# Nanobody variants against the repressor AllR

The target was the HTH-type transcriptional repressor AllR from Alteromonadales, possibly a single domain of it.

Target sequence: MTNPLKRIQSVERAFSLLEAIAQLGGSARLNQLVEYCELNKTTAHGLLNTLVNLGYAERSETHYTLGARLTTLSEPINFQHQQIRVRFQSI

Starting nanobody, numbered sequentially along the chain: EVKLVESGGGLVQPGGSLRLSCAASGSIFSLDLMGWYRQTPGKQRDLVADILTDGNTNYGDSVKGRFTISRDNTKNTVYLQMNSLKPEDTAVYYCYGSDENDNDYWGQGTQVTVSS

All structures and binding outcomes described here came from computational prediction, and none was measured.

## Mutant 1: Leu33Thr + Asp99Glu

In the starting design, our initial template, Leu33 of CDR1 grazed the target's Leu30 and His45, while the backbone of Asp99 in CDR3 hydrogen-bonded to target Asn31. The mutant was predicted to associate far less readily than the template. It had no reliable pose, so neither change could be singled out.

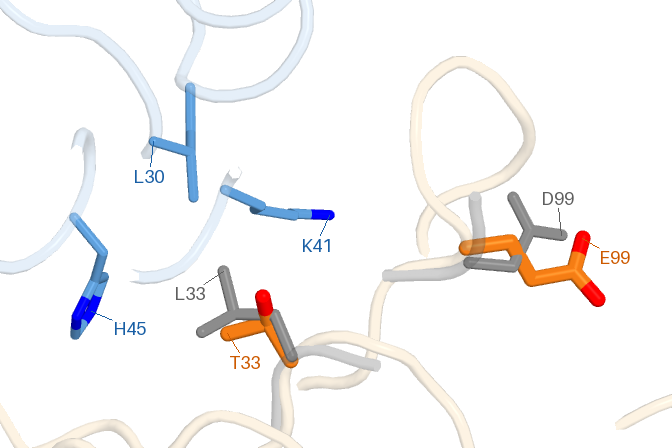
Leu33Thr + Asp99Glu laid onto the template's pose near target Leu30, Lys41 and His45, with old side chains gray, new ones orange and target residues blue. These views use one predicted model apiece and draw its polar contacts as dashes; the description keeps to bonds found in a majority of the models.

## Mutant 2: Ser98Ala + Asp102Glu

Both changes lay in CDR3, facing the target's Arg29 and Asn31. Ser98 only brushed them, whereas Asp102 packed against both, with a salt bridge to the arginine and a hydrogen bond to the asparagine.

Predicted binding deteriorated sharply. Ala98 made no consistent contact. Glu102 still leaned on target Asn31, but exchanged the original polar links for a backbone hydrogen bond to Arg29 and came near the target's like-charged Glu35. The longer acid probably overshot its partners.

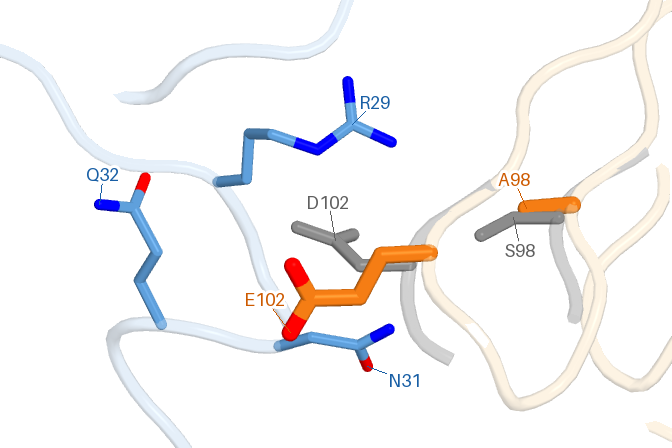
Ser98Ala + Asp102Glu with target Arg29, Asn31 and Gln32.

## Mutant 3: Leu52His + Thr57Gln

In CDR2, Leu52 rested on a helical patch of the target formed by Lys41, Thr42 and His45, and Thr57 lightly touched target His45 and Asn49. In modelled binding, this mutant was severely impaired. No dependable pose emerged. Replacing a well-packed leucine with a polar ring was the likelier cause, though the pair did not isolate it.

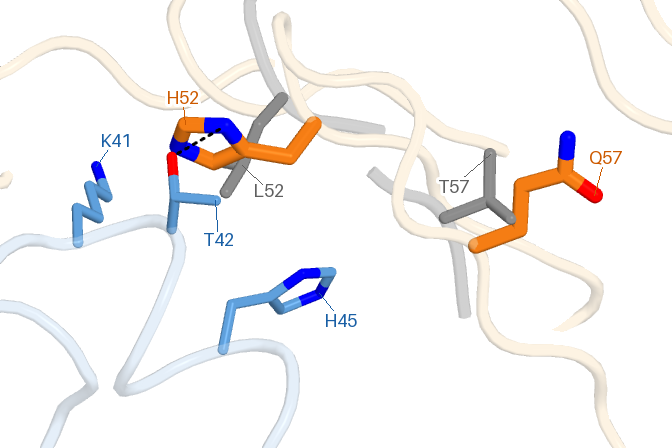
Leu52His + Thr57Gln with target Lys41, Thr42 and His45.

## Mutant 4: Leu31Phe + Ser98Leu

The binder's Leu31, in CDR1, had no persistent target contact, and Ser98 sat at the fringe of target Arg29 and Asn31. With both changes introduced, binding was expected to weaken greatly. Phe31 still made no lasting contact and Leu98 skimmed the same two residues, so the contacts did not explain the loss.

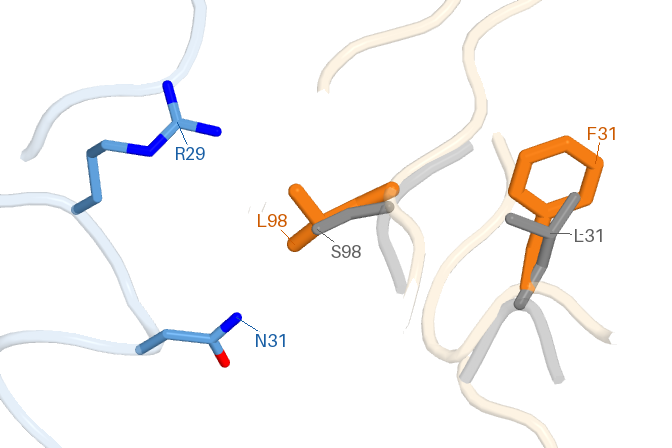
Leu31Phe + Ser98Leu with target Arg29 and Asn31.

## Mutant 5: Asp32Gln + Leu33Ile

Asp32 in CDR1 packed against target Lys41 and formed a salt bridge with it, while its neighbour Leu33 grazed target Leu30 and His45. The mutant was computed to associate less readily than the template.

Gln32 kept the packing but offered the lysine only a neutral hydrogen bond, and Ile33 just reached target Leu30. The binder's framework Arg45 also lost its backbone hydrogen bond to target Glu61. Giving up the charge pair was a plausible cause.

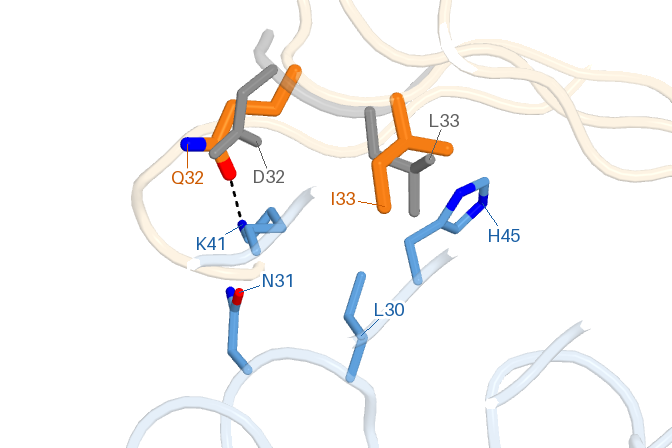
Asp32Gln + Leu33Ile with target Leu30, Asn31, Lys41 and His45.

## Mutant 6: Leu52Ser + Thr57Tyr

Leu52 covered target Lys41, Thr42 and His45, and Thr57 lay at the edge of target His45 and Asn49. Here the prediction was a steep deterioration in binding, and the complex could not be placed with confidence. Serine would leave much of the leucine's space unfilled, although the bulky tyrosine may also have contributed.

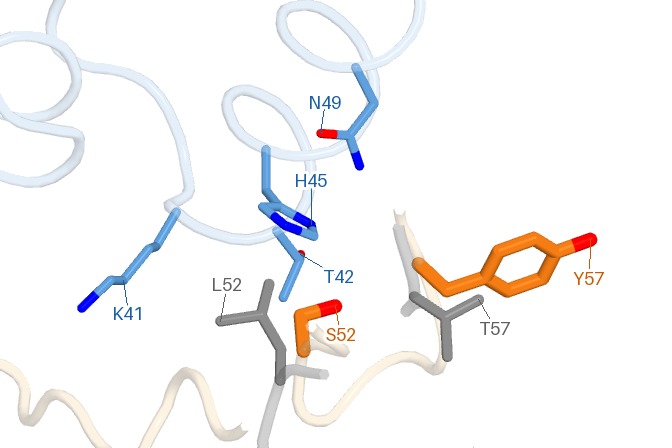
Leu52Ser + Thr57Tyr with target Lys41, Thr42, His45 and Asn49.

## Mutant 7: Leu52Asp + Ser98Leu

This pair replaced the CDR2 leucine lying on target Lys41, Thr42 and His45 and the CDR3 serine near target Arg29 and Asn31. Modelled binding was impaired.

The nanobody adopted a different pose, with Asp52 packing only on target Thr42 and Leu98 now against target Lys41. The rearrangement suggested that a short, charged side chain could not do the leucine's job, though either change could have driven it.

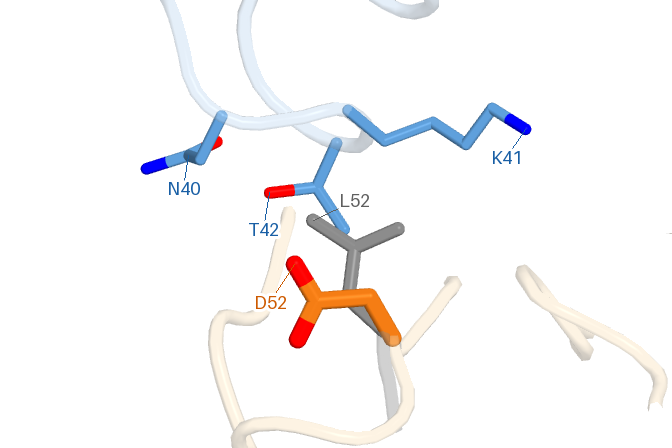
Leu52Asp with target Asn40, Lys41 and Thr42, the old binder laid onto the new pose.

## Mutant 8: Ser98Leu + Asp104Glu

Within CDR3, Ser98 made only glancing contact with target Arg29 and Asn31, while Asp104 formed a salt bridge to that arginine. Introducing the two changes was expected to weaken binding drastically. No credible pose remained. The glutamate kept the charge, so added bulk or reach at either position may have been the problem.

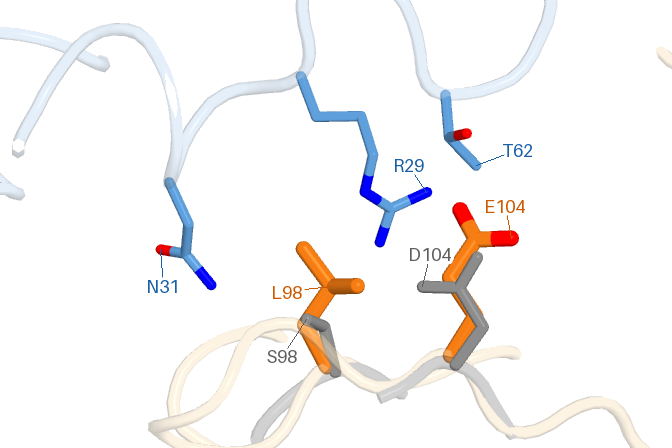
Ser98Leu + Asp104Glu laid onto the template's pose, with target Arg29, Asn31 and Thr62.

## Mutant 9: Asp50Leu + Asp104Thr

Asp50 in CDR2 linked two parts of the target, hydrogen-bonding to helical His45 and pairing with Arg59 on a strand. Asp104 paired with target Arg29 in a loop. This mutant was predicted to associate much less readily than the template, and its pose was uncertain. Removing the acidic partners of two arginines probably accounted for that, in unknown proportions.

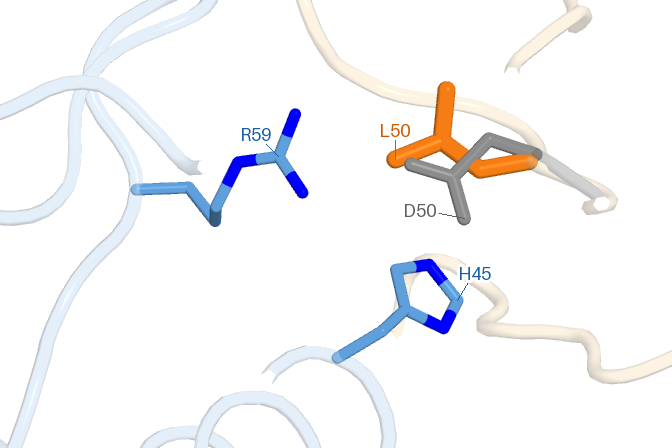
Asp50Leu laid onto the template's pose, with target His45 and Arg59.

## Mutant 10: Thr57Glu + Asp102Glu

Thr57 brushed target His45 and Asn49, and Asp102 held target Arg29 by a salt bridge and Asn31 by a hydrogen bond. Computed binding deteriorated.

Glu57 scarcely reached target His45. As in mutant 2, Glu102 lost both polar links, leaving a backbone hydrogen bond to target Arg29 and packing on Asn31. The repetition suggested that this site suited the shorter acid.

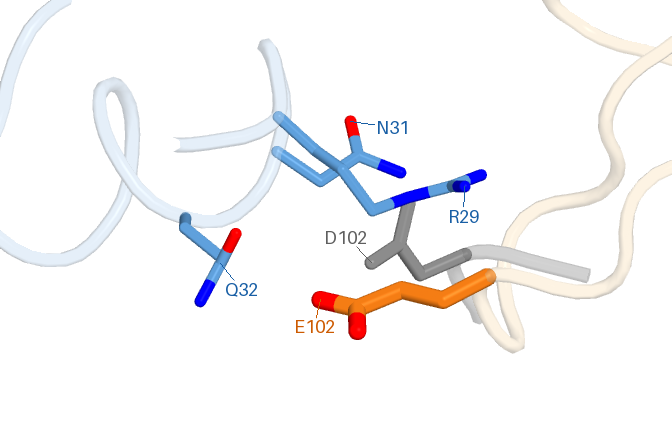
Asp102Glu with target Arg29, Asn31 and Gln32.

## Mutant 11: Asp32Glu

This single change lengthened the CDR1 acid that packed and paired with target Lys41. In predicted binding, the mutant was impaired. Glu32 kept the salt bridge but lost the packing. Since Gln32 had kept the packing without the charge, aspartate seemed to be favored for providing both.

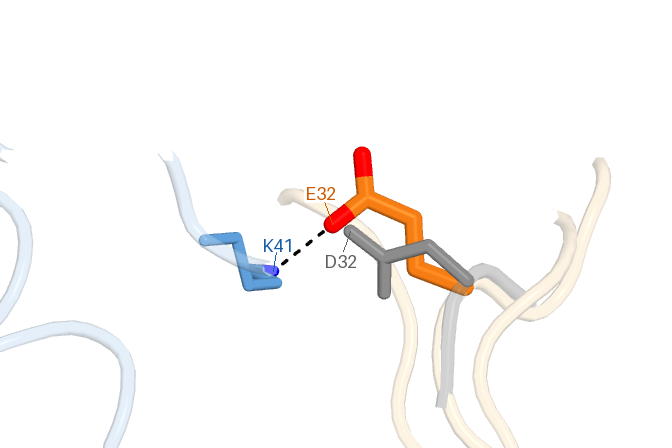
Asp32Glu with target Lys41.

## Mutant 12: Leu52Gln

Here the leucine against target Lys41, Thr42 and His45 was changed alone. With glutamine in its place, binding was expected to weaken greatly, and no trustworthy pose was found. A polar amide of roughly similar size apparently could not replace the nonpolar packing. The starting design remained the template.

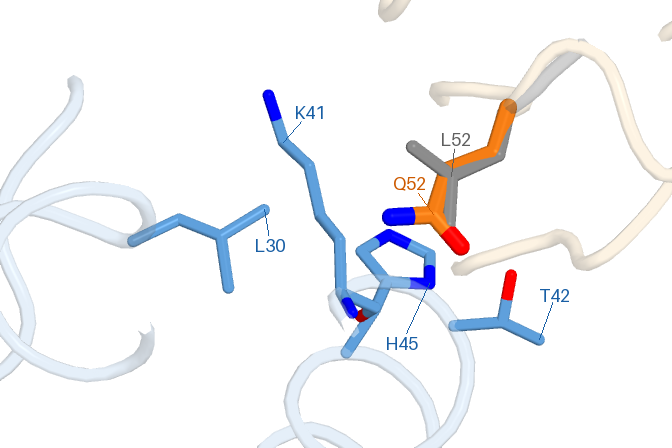
Leu52Gln laid onto the template's pose, with target Leu30, Lys41, Thr42 and His45.

## Mutant 13: Asn56His

Asn56 in CDR2 packed on target Thr42 and hydrogen-bonded to target His45. The mutant was predicted to associate more readily than the template, and took over that role.

His56 stayed on target Thr42 but lacked the hydrogen bond, and the binder's Asp54 stopped packing on that threonine. The ring may have fitted the helix surface better, but the contacts themselves did not explain the gain.

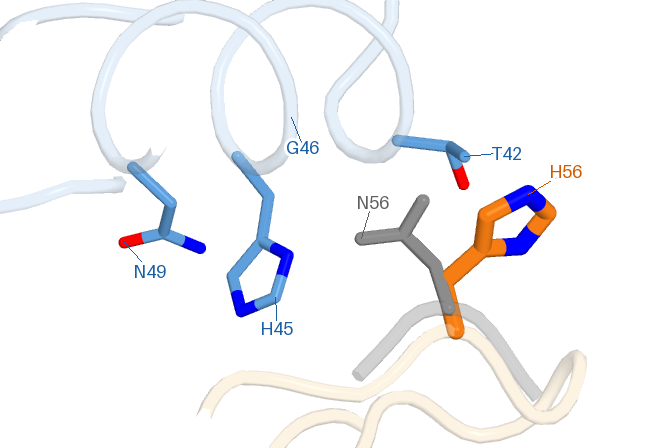
Asn56His with target Thr42, His45, Gly46 and Asn49.

## Mutant 14: Asp99Glu

On the template carrying His56, Asp99 hydrogen-bonded to target Asn31 through its backbone. Modelled binding deteriorated sharply with the change.

Glu99 preserved that bond, yet the binder's distant Asp50 lost its salt bridge to target Arg59. The effect was probably indirect, perhaps through the shape of CDR3, and this change alone might have been enough to account for mutant 1.

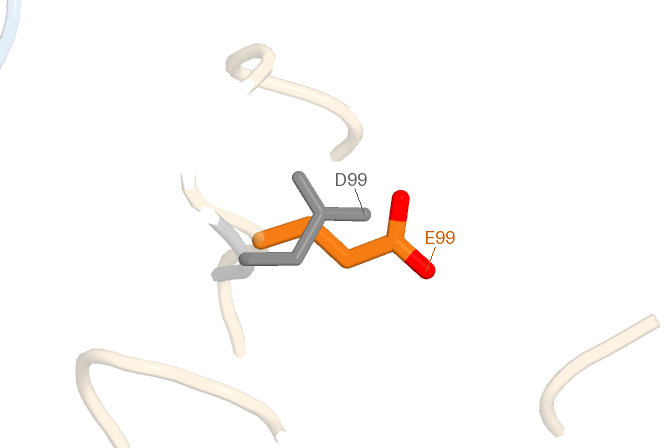
Asp99Glu, with no target residue close enough to be drawn.

## Mutant 15: Asn58Val + Tyr96Gln

Asn58 in CDR2 packed on and hydrogen-bonded to target Asn49, while Tyr96 in CDR3 rested on target Thr62. In computed binding the mutant was improved, and both changes joined His56 in the template.

Val58 gave up the hydrogen bond but packed on both target His45 and Asn49, and Gln96 stayed on Thr62. The binder's His56 now packed and hydrogen-bonded with target His45, and Ser98 gained a hydrogen bond to target Arg29. In exchange, Asp32 lost its packing on target Lys41, and framework Gln44 let go of target Ser60 and Glu61. A closer fit of CDR2 on the helix may have outweighed these losses, but neither change was tested alone.

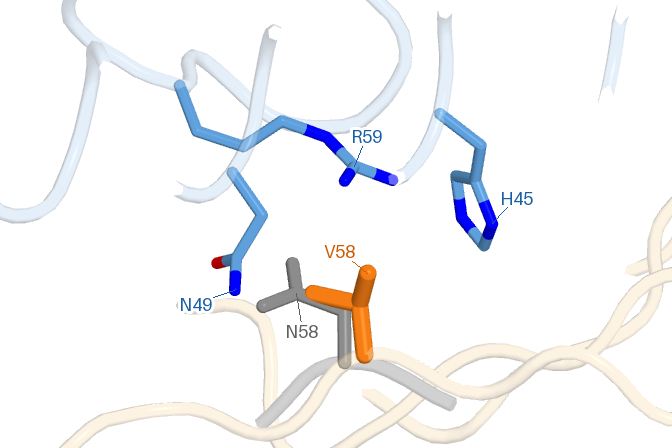
Asn58Val with target His45, Asn49 and Arg59.

## Mutant 16: Leu33Ile + Thr57Asp

In the current template, Leu33 and Thr57 each made only marginal contact with target His45. With this pair introduced, binding was expected to strengthen, and both changes were carried forward.

Ile33 packed on target Leu30, a natural nonpolar match, while Asp57 stayed peripheral. The binder's Asp32 gained a hydrogen bond to target Asn31, and framework Asp61 packed and hydrogen-bonded with target Asn53, although Leu52 left target Thr42. Isoleucine had also appeared in mutant 5, without that packing and alongside Asp32Gln, so any benefit probably depended on its surroundings. Credit here belonged to the pair.

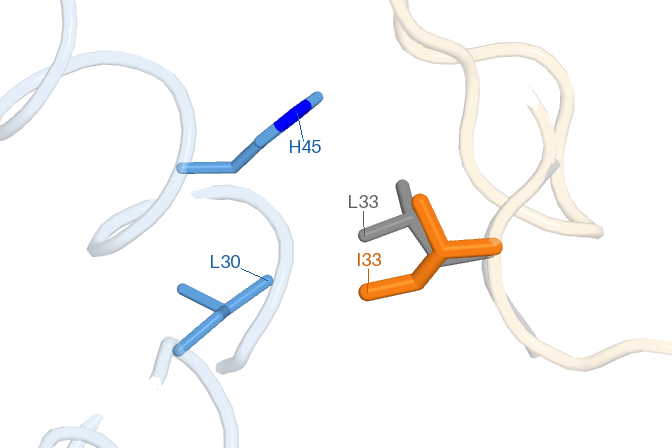
Leu33Ile with target Leu30 and His45.

## Mutant 17: Leu52Phe

Leu52 now packed on target Lys41 and His45. The phenylalanine mutant was predicted to associate far less readily than the template.

The ring touched more of the target, adding Leu30 and Thr42, and the binder's Gln44 regained its hydrogen bond to target Ser60. However, Ile33 lost its packing on target Leu30, and Asp32 and Ser98 lost their hydrogen bonds to target Asn31 and Arg29. The larger side chain probably crowded its neighbours out of position, so nonpolar character alone was not enough.

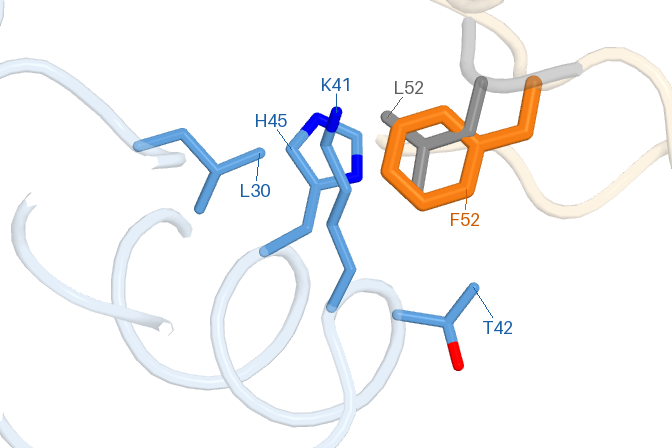
Leu52Phe with target Leu30, Lys41, Thr42 and His45.

## Mutant 18: Ile33Phe

Ile33 in CDR1 sat against target Leu30. With phenylalanine there, predicted binding deteriorated. Phe33 lost that contact and merely skimmed target Arg29, suggesting that the ring did not fit where the compact, branched side chain had.

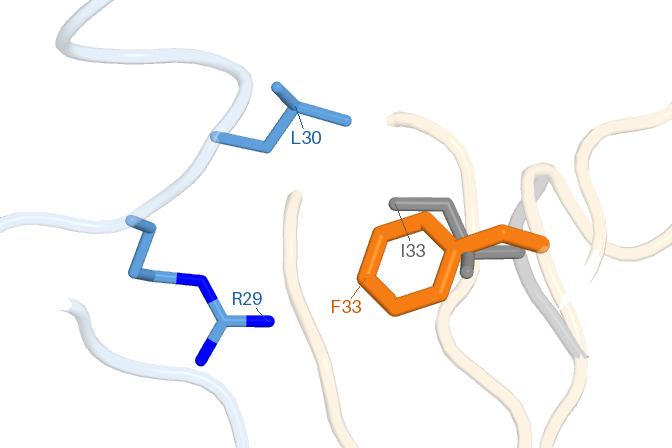
Ile33Phe with target Arg29 and Leu30.

## The best design and what AllR asks of a binder

Mutant 16 was the best overall, carrying Leu33Ile + Asn56His + Thr57Asp + Asn58Val + Tyr96Gln. It had a confidently modelled interface and was predicted to bind far better than the starting design.

Final sequence: EVKLVESGGGLVQPGGSLRLSCAASGSIFSLDIMGWYRQTPGKQRDLVADILTDGHDVYGDSVKGRFTISRDNTKNTVYLQMNSLKPEDTAVYYCQGSDENDNDYWGQGTQVTVSS

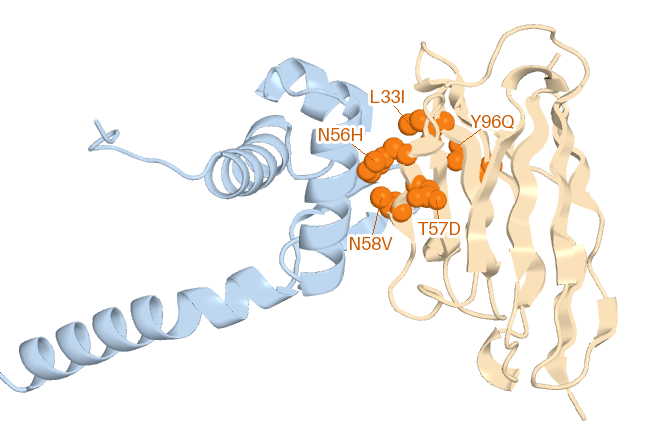
The whole final complex, with the target pale blue, the binder pale orange and side chains that differ from the start as orange spheres.

The predictions favored short acids opposite the target's basic residues: binder Asp32 at Lys41, Asp50 at Arg59 and His45, and Asp102 and Asp104 at Arg29. Aspartate was also preferred at binder position 99, apparently for indirect reasons. Every mutant that lengthened or neutralized one of these fared worse, though only positions 32 and 99 were changed alone.

Against the target's helices, the predictions favored closely fitted packing: binder Leu52 on Lys41 and His45, His56 on Thr42 and His45, Val58 on His45 and Asn49, and Ile33 on Leu30. The last two were supported only as parts of pairs, as were Asp57 and Gln96. The binder's framework contributed too, with Tyr37, Arg45, Leu47 and Trp106 around target Arg59 and Glu61, and Asp61 at target Asn53, but these positions were never varied.

The predictions argued against treating glutamate as equivalent to aspartate, placing polar residues at binder position 52, or putting phenylalanine at 33 or 52. They also favored keeping Ser98, although it was only ever replaced in pairs.